# Swapping side chains on a minibinder for a DUF3828 protein

The starting design is a 66-residue minibinder that lays a strand along the edge of a sheet in its target, a DUF3828 domain-containing protein from Brevundimonas. All structures and outcomes here are computed predictions, untested by experiment.

Target sequence: MSLALAFAALLFVQDPAPAAQGPTDCPRMANETTSEVQHEVFCFVGWLYGPGTLETVTPLGIDAPRVFTSAALADMAAARRRGGDDGHPAFEADPVCDCQDPAGLRFLSSSVPEYSATEAVAVVHFDFGQGVELTPEDTRRRHTLHLKKEAGGWRIDDITKADGWSFRASLAQD

Starting design: MLVEFKEREKYQAYIYEYEKDGKTKYIAVVLVPKPGATGEPLENFVPHYIPADSLEEVDDKLKLFD

Folding the sequences together gives this model.
Amino acid sequence: MSLALAFAALLFVQDPAPAAQGPTDCPRMANETTSEVQHEVFCFVGWLYGPGTLETVTPLGIDAPRVFTSAALADMAAARRRGGDDGHPAFEADPVCDCQDPAGLRFLSSSVPEYSATEAVAVVHFDFGQGVELTPEDTRRRHTLHLKKEAGGWRIDDITKADGWSFRASLAQD
Amino acid sequence: MLVEFKEREKYQAYIYEYEKDGKTKYIAVVLVPKPGATGEPLENFVPHYIPADSLEEVDDKLKLFD
């Protein structure tokens, strides 16, 4: 009983651990042509959208402080208070993946077109493909992450999409 | 370690290999020129990161930039 329970706990930790560990395991390559800030943001984004991460890291739950800035967390808390037991529409899907089920999420690429020492804009491309063929016409999701560097590292302050949607704006409604 | 450089019509890709937990991993850094850029400096390019578990996966994902 106790030995099987300990073994099961170790198996669960081992299976998701590489994907859920966080951005600190992200080496900088020799001759890499990126700034230090771009590299740091790549590591954060690469972890968050990496294999299995969103299946075990819950951005709208207990893991929110690992994902969002303090300001975004405050807005999330206020939206939860306004929604009460009925909930708030902004939490019907995980805004990081724009999905209810992150299974099958495939990280494609990221870039950091704008940055300073403490703020950055990252563009993330991902899809829920079958791992088949990628073509220029393939429809995929493109999120713009507005990031700020806090004491614990980079965090999402807002998520925006090309149609003008904003996570922070969605939290302020109702 | 840099293991491959690919020059394409619209971008340049530097492909790095590294070891993590006994497994070989790859990162492609794809340099895409900013609109109107004419120079060689880092500020004239937007780097894109492509992580992958194989060179085949890198090549598949590079199609995003063709």

On the binder's fourth strand, Tyr49 pairs backbones with target Ser110 and rests against Thr34 and Phe42. Its neighbours Pro47, His48 and Pro51 meet target Thr34 and Gln38, Ser111, and Phe107, respectively.

From the second strand, Tyr16 and Tyr18 lean on target Met29 and Pro27, while Lys20 forms a salt bridge with target Asp25. Binder Leu42 covers target Thr33 and Thr34. On the binder's helix, Lys61 reaches target Phe107 and Leu108, and Leu64 touches target Arg140.

Each step is compared with the best design so far, called the reference.

## Step 1: M1W/Y18M/H48Y

With M1W/Y18M/H48Y, the design is expected to be a much weaker binder. Met1 has no lasting target contact, but Tyr18 and His48 sit on target Pro27 and Ser111, making those swaps the likelier causes. The variant cannot be placed reliably.

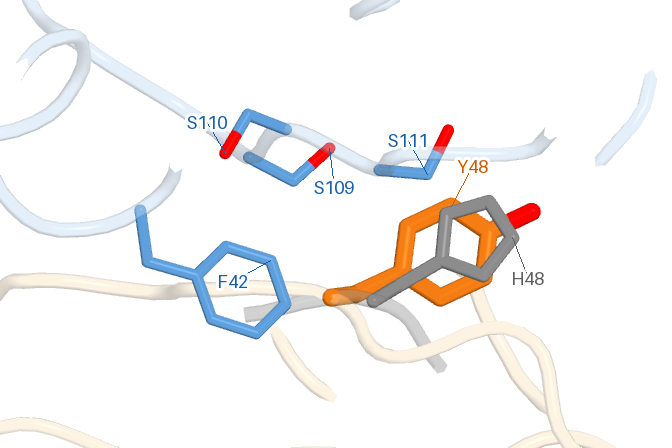
H48Y, old side chain gray and new orange, with target Phe42, Ser109, Ser110 and Ser111 in blue. In every panel, a dashed line is a polar contact in that particular model; a bond that most other predictions lack is treated as absent in the text.

## Step 2: V46R

V46R is expected to give a weaker binder. On the fourth strand, Val46 only grazes target Ser111 and Pro113. The arginine variant's position is uncertain, but a long, charged side chain may suit that small patch poorly.

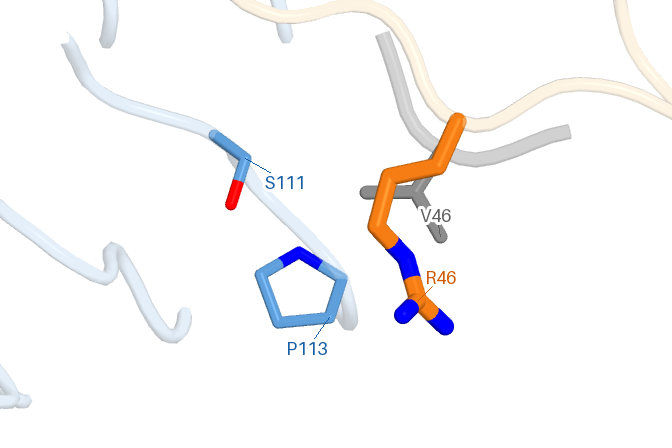
V46R with target Ser111 and Pro113.

## Step 3: P51L/E57D

A stronger binder is expected from P51L/E57D, which becomes the reference. Where Pro51 meets only target Phe107, Leu51 also reaches Phe42 and Gly46. Binder Phe65 picks up target Ser109, while Pro47 leaves target Gln38. Helix position 57 has no stable contact either way, so better nonpolar coverage by leucine is a plausible explanation, though neither swap is tested alone.

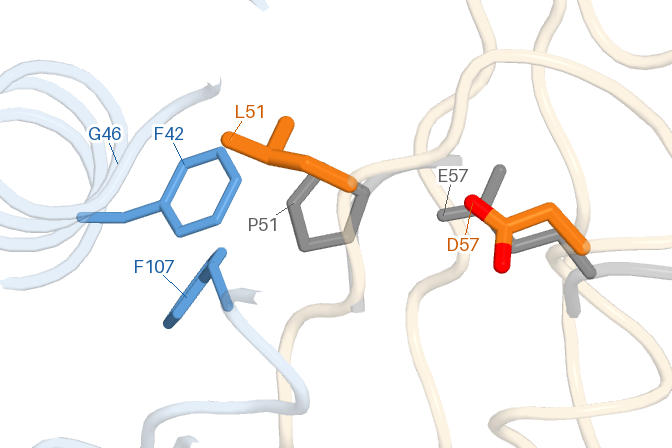
P51L/E57D with target Phe42, Gly46 and Phe107.

## Step 4: V29N/F65Q

The V29N/F65Q variant is expected to be a far weaker binder. Val29, on the third strand, normally touches target Met29, and Phe65, on the helix, touches target Ser109. No dependable arrangement emerges afterward, perhaps because polar amides disturb these contacts or the binder's own core.

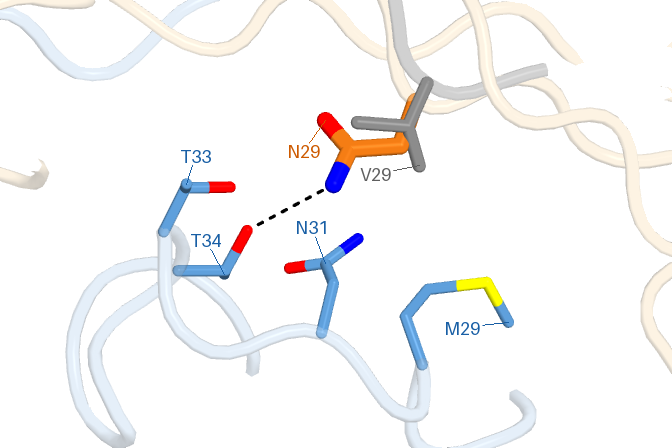
V29N with target Met29, Asn31, Thr33 and Thr34.

## Step 5: Y18K/V29E

For Y18K/V29E, the expectation is a weaker binder. Lys18 trades the ring contact on target Pro27 for a hydrogen bond to Asp25's backbone. Glu29 keeps target Met29 and hydrogen-bonds to Asn31 and Thr33. Binder Asp57 gains a salt bridge to target Arg106, but binder Ile27 and Leu51 both leave target Phe42. The polar gains apparently fail to repay the nonpolar losses.

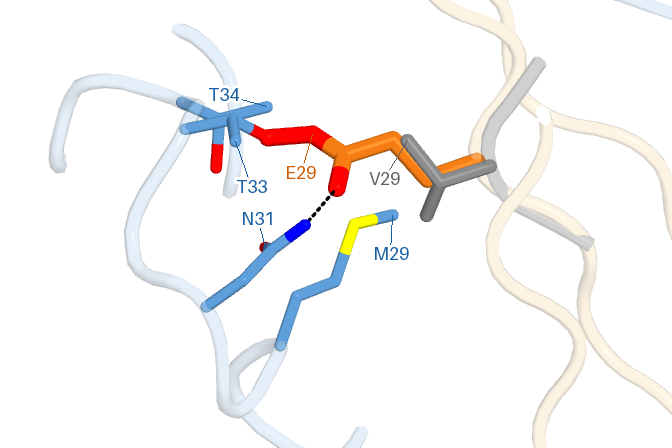
V29E with target Met29, Asn31, Thr33 and Thr34.

## Step 6: H48F/D53M

H48F/D53M is expected to make a weaker binder. Phe48 lies against target Ser111 as histidine does, but its ring cannot hydrogen-bond. In a binder loop, Met53 brushes target Pro51, where aspartate has no regular partner. Binder Leu51 also loses target Phe42.

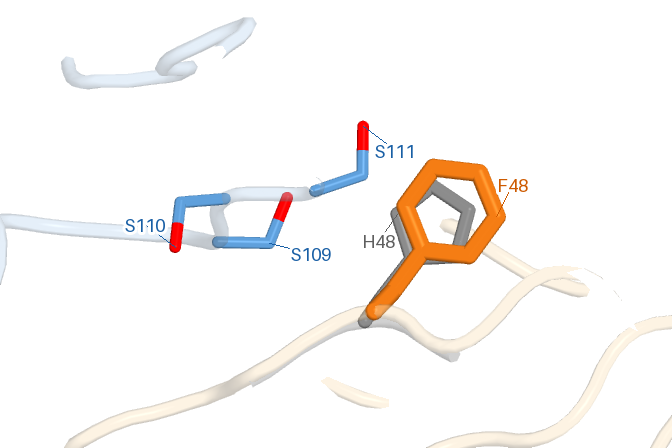
H48F with target Ser109, Ser110 and Ser111.

## Step 7: H48F

On its own, H48F is expected to yield a much weaker binder, with no trustworthy placement. The target's serine-rich strand may prefer histidine's smaller, polar ring. The contacts do not explain why adding D53M softens the loss.

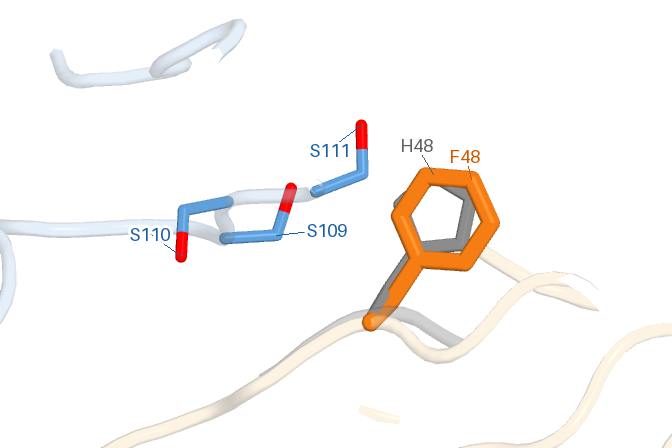
H48F alone, with target Ser109, Ser110 and Ser111.

## Step 8: L51F/K61R/F65L

After L51F/K61R/F65L, a far weaker binder is expected. All three replaced residues touch the target: Leu51 at the Phe42 patch, Lys61 at Leu108 and the Phe107 backbone, and Phe65 at Ser109. Phenylalanine might crowd the space leucine fills, but the complex is too uncertain to assign blame.

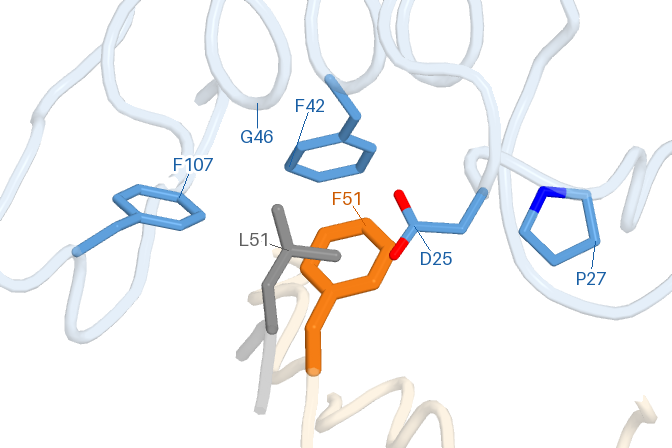
L51F with target Asp25, Pro27, Phe42, Gly46 and Phe107.

## Step 9: Y16L/P47K

Y16L/P47K is expected to produce a much weaker binder. Leu16 still meets target Met29, while Lys47 exchanges proline's contact with target Thr34 for a salt bridge to Glu32. Binder Asp57 pairs with target Arg106, and Leu42 loses target Thr33. The tyrosine's broad ring or the proline's rigidity may matter more than the added charge pairs.

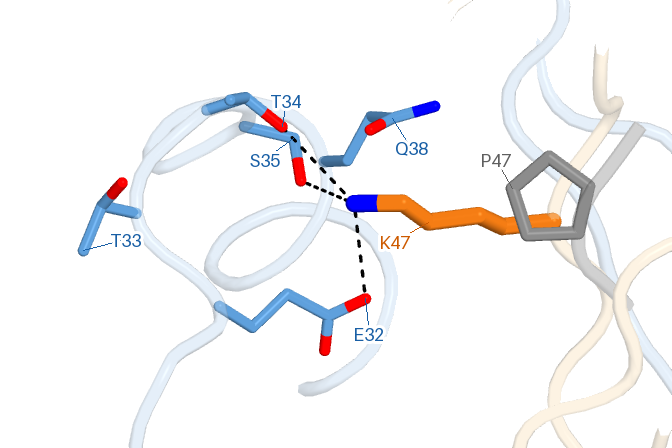
P47K with target Glu32, Thr33, Thr34 and Gln38.

## Step 10: V32T

V32T leaves expected binding about the same and is not kept. Neither side chain at this third-strand position engages the target consistently, and their shapes are similar.

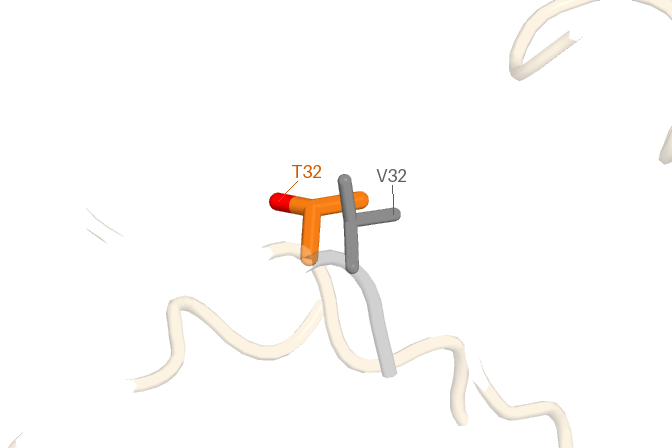
V32T, with no target residue near enough to draw.

## Step 11: I27F

The I27F design is expected to be a stronger binder and becomes the reference. On the third strand, Phe27 retains isoleucine's contacts with target Pro27 and Met29 but drops Phe42. Binder Leu51 also loses Phe42, and Tyr49 loses target Thr34. A flat ring may fit the proline-containing loop better, though the contacts alone do not explain the gain.

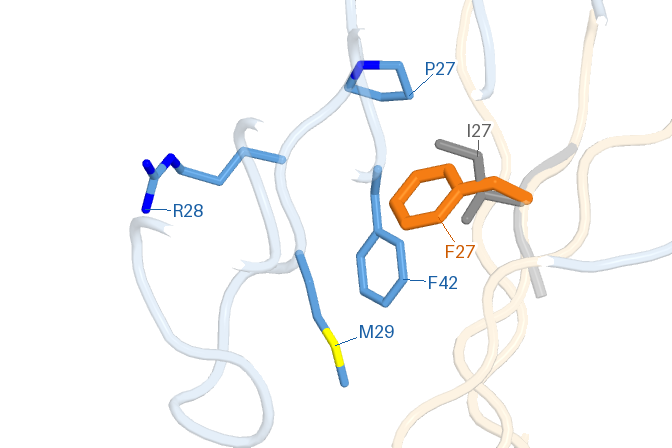
I27F with target Pro27, Arg28, Met29 and Phe42.

## Step 12: Y18F/F27L/Y49Q

Together, Y18F/F27L/Y49Q are expected to give a weaker binder. Phe18 keeps target Pro27 and adds Met29, Leu27 loses target Pro27, and Gln49 preserves both the backbone pairing and the contact with target Phe42. Binder Tyr16 gains a hydrogen bond to the target's Ala30 backbone, Val29 leaves target Met29, and Leu64 shifts from target Leu108 to His125. Removing rings at 27 and 49 could be the cost.

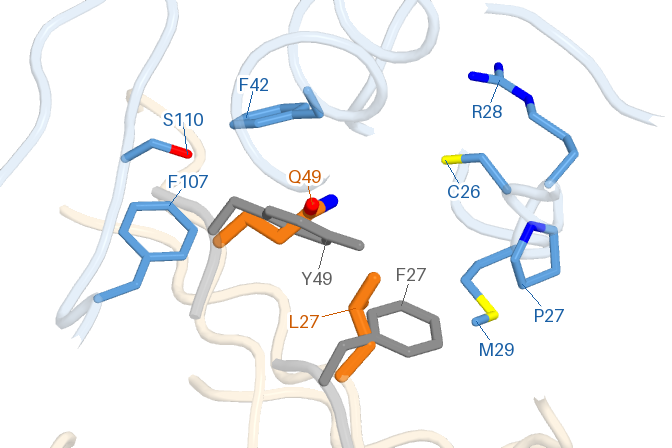
Y49Q and F27L with target Pro27, Met29, Phe42 and Ser110.

## Step 13: L31S/L42F

A weaker binder is expected with L31S/L42F. Third-strand Leu31 touches target Thr33, and loop residue Leu42 touches Thr33 and Thr34. Neither replacement holds a contact, possibly because serine is too short and phenylalanine the wrong shape.

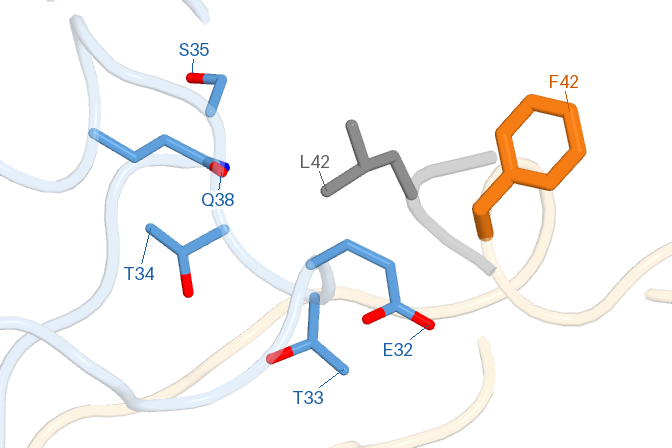
L42F with target Glu32, Thr33, Thr34 and Gln38.

## Step 14: K23E/I50Q

K23E/I50Q is expected to be a stronger binder, and both swaps carry forward. Ile50 only skims target Leu108 and Ser109, whereas Gln50 hydrogen-bonds to the Leu108 backbone and settles against Ser109. An amide plausibly suits this strand edge. Third-strand position 23 has no persistent contact, though its charge reversal could contribute.

Elsewhere, binder Phe27 adds target Arg28, Tyr49 hydrogen-bonds to the target's Pro27 backbone, and Leu64 moves from target Leu108 to His125.

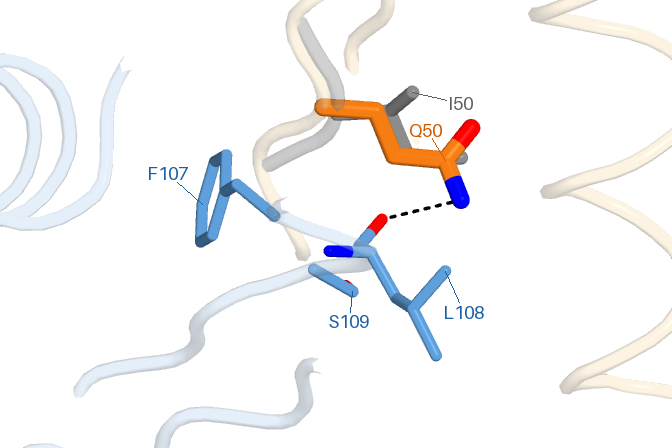
I50Q with target Phe107, Leu108 and Ser109.

## Step 15: F45Y

With F45Y, expected binding is essentially unchanged, so the reference stays. Neither ring at this fourth-strand position holds onto the target. Binder Tyr18 gains target Ala19, while Leu42 loses target Glu32 and Thr33.

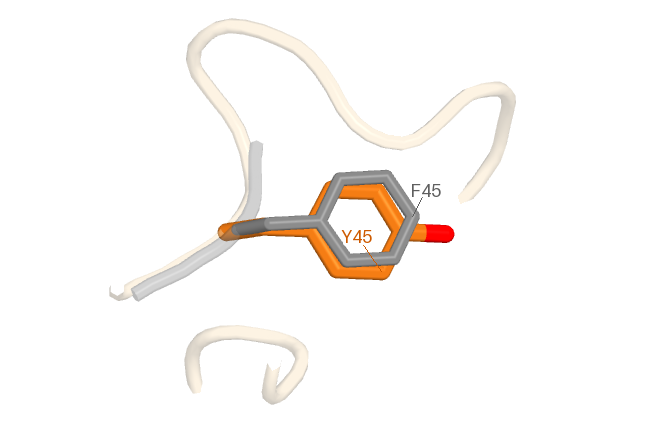
F45Y, with no target residue near enough to draw.

## Step 16: M1G/P41A/V46L

M1G/P41A/V46L is expected to make a stronger binder and becomes the reference. Leu46 sits against target Ser111 and Pro113, which valine hardly reaches. Binder Tyr49 gains target Cys26, and Leu42 loses target Glu32. Positions 1 and 41 lack lasting contacts before and after, so leucine's extra reach is a reasonable but unisolated explanation.

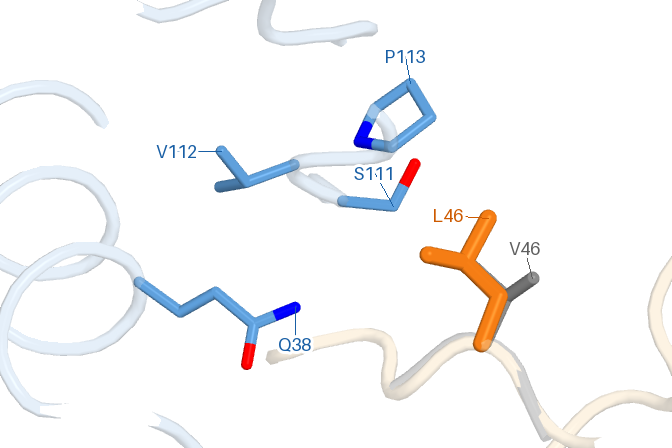
V46L, with the old binder overlaid on the new pose, beside target Gln38, Ser111, Val112 and Pro113.

## The resulting design

The best design carries M1G/K23E/I27F/P41A/V46L/I50Q/P51L/E57D and is expected to be a far stronger binder than the start.

Final sequence: GLVEFKEREKYQAYIYEYEKDGETKYFAVVLVPKPGATGEALENFLPHYQLADSLEDVDDKLKLFD

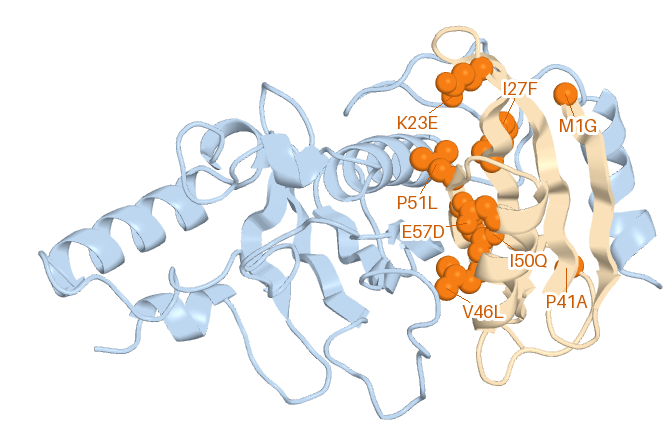
The final complex, target pale blue and binder pale orange, with side chains changed from the start as orange spheres.

## What this target wants

The predictions favor a binder strand paired with target Ser110 through Tyr49. Around it, they favor leucine at 46 and 51 for the target's Pro113 and Phe107 patches, proline at 47, and hydrogen-bonding side chains at 48 and 50. In the final model, His48 bonds to target Ser109 and Gln50 to the Leu108 backbone.

The target's Pro27 to Met29 loop appears to want aromatic and nonpolar cover, supplied by binder Tyr14, Tyr16, Tyr18, Phe27 and Val29, with Leu31 on target Thr33. From the helix, Asp57 and Asp60 form salt bridges with target Arg106, Lys61 bonds to the target's Phe107 backbone, and Leu64 meets target His125.

The predictions argue most directly against phenylalanine at binder position 48 and arginine at 46. Combined swaps also caution against making nonpolar interface residues polar or charged, even when new hydrogen bonds or salt bridges appear.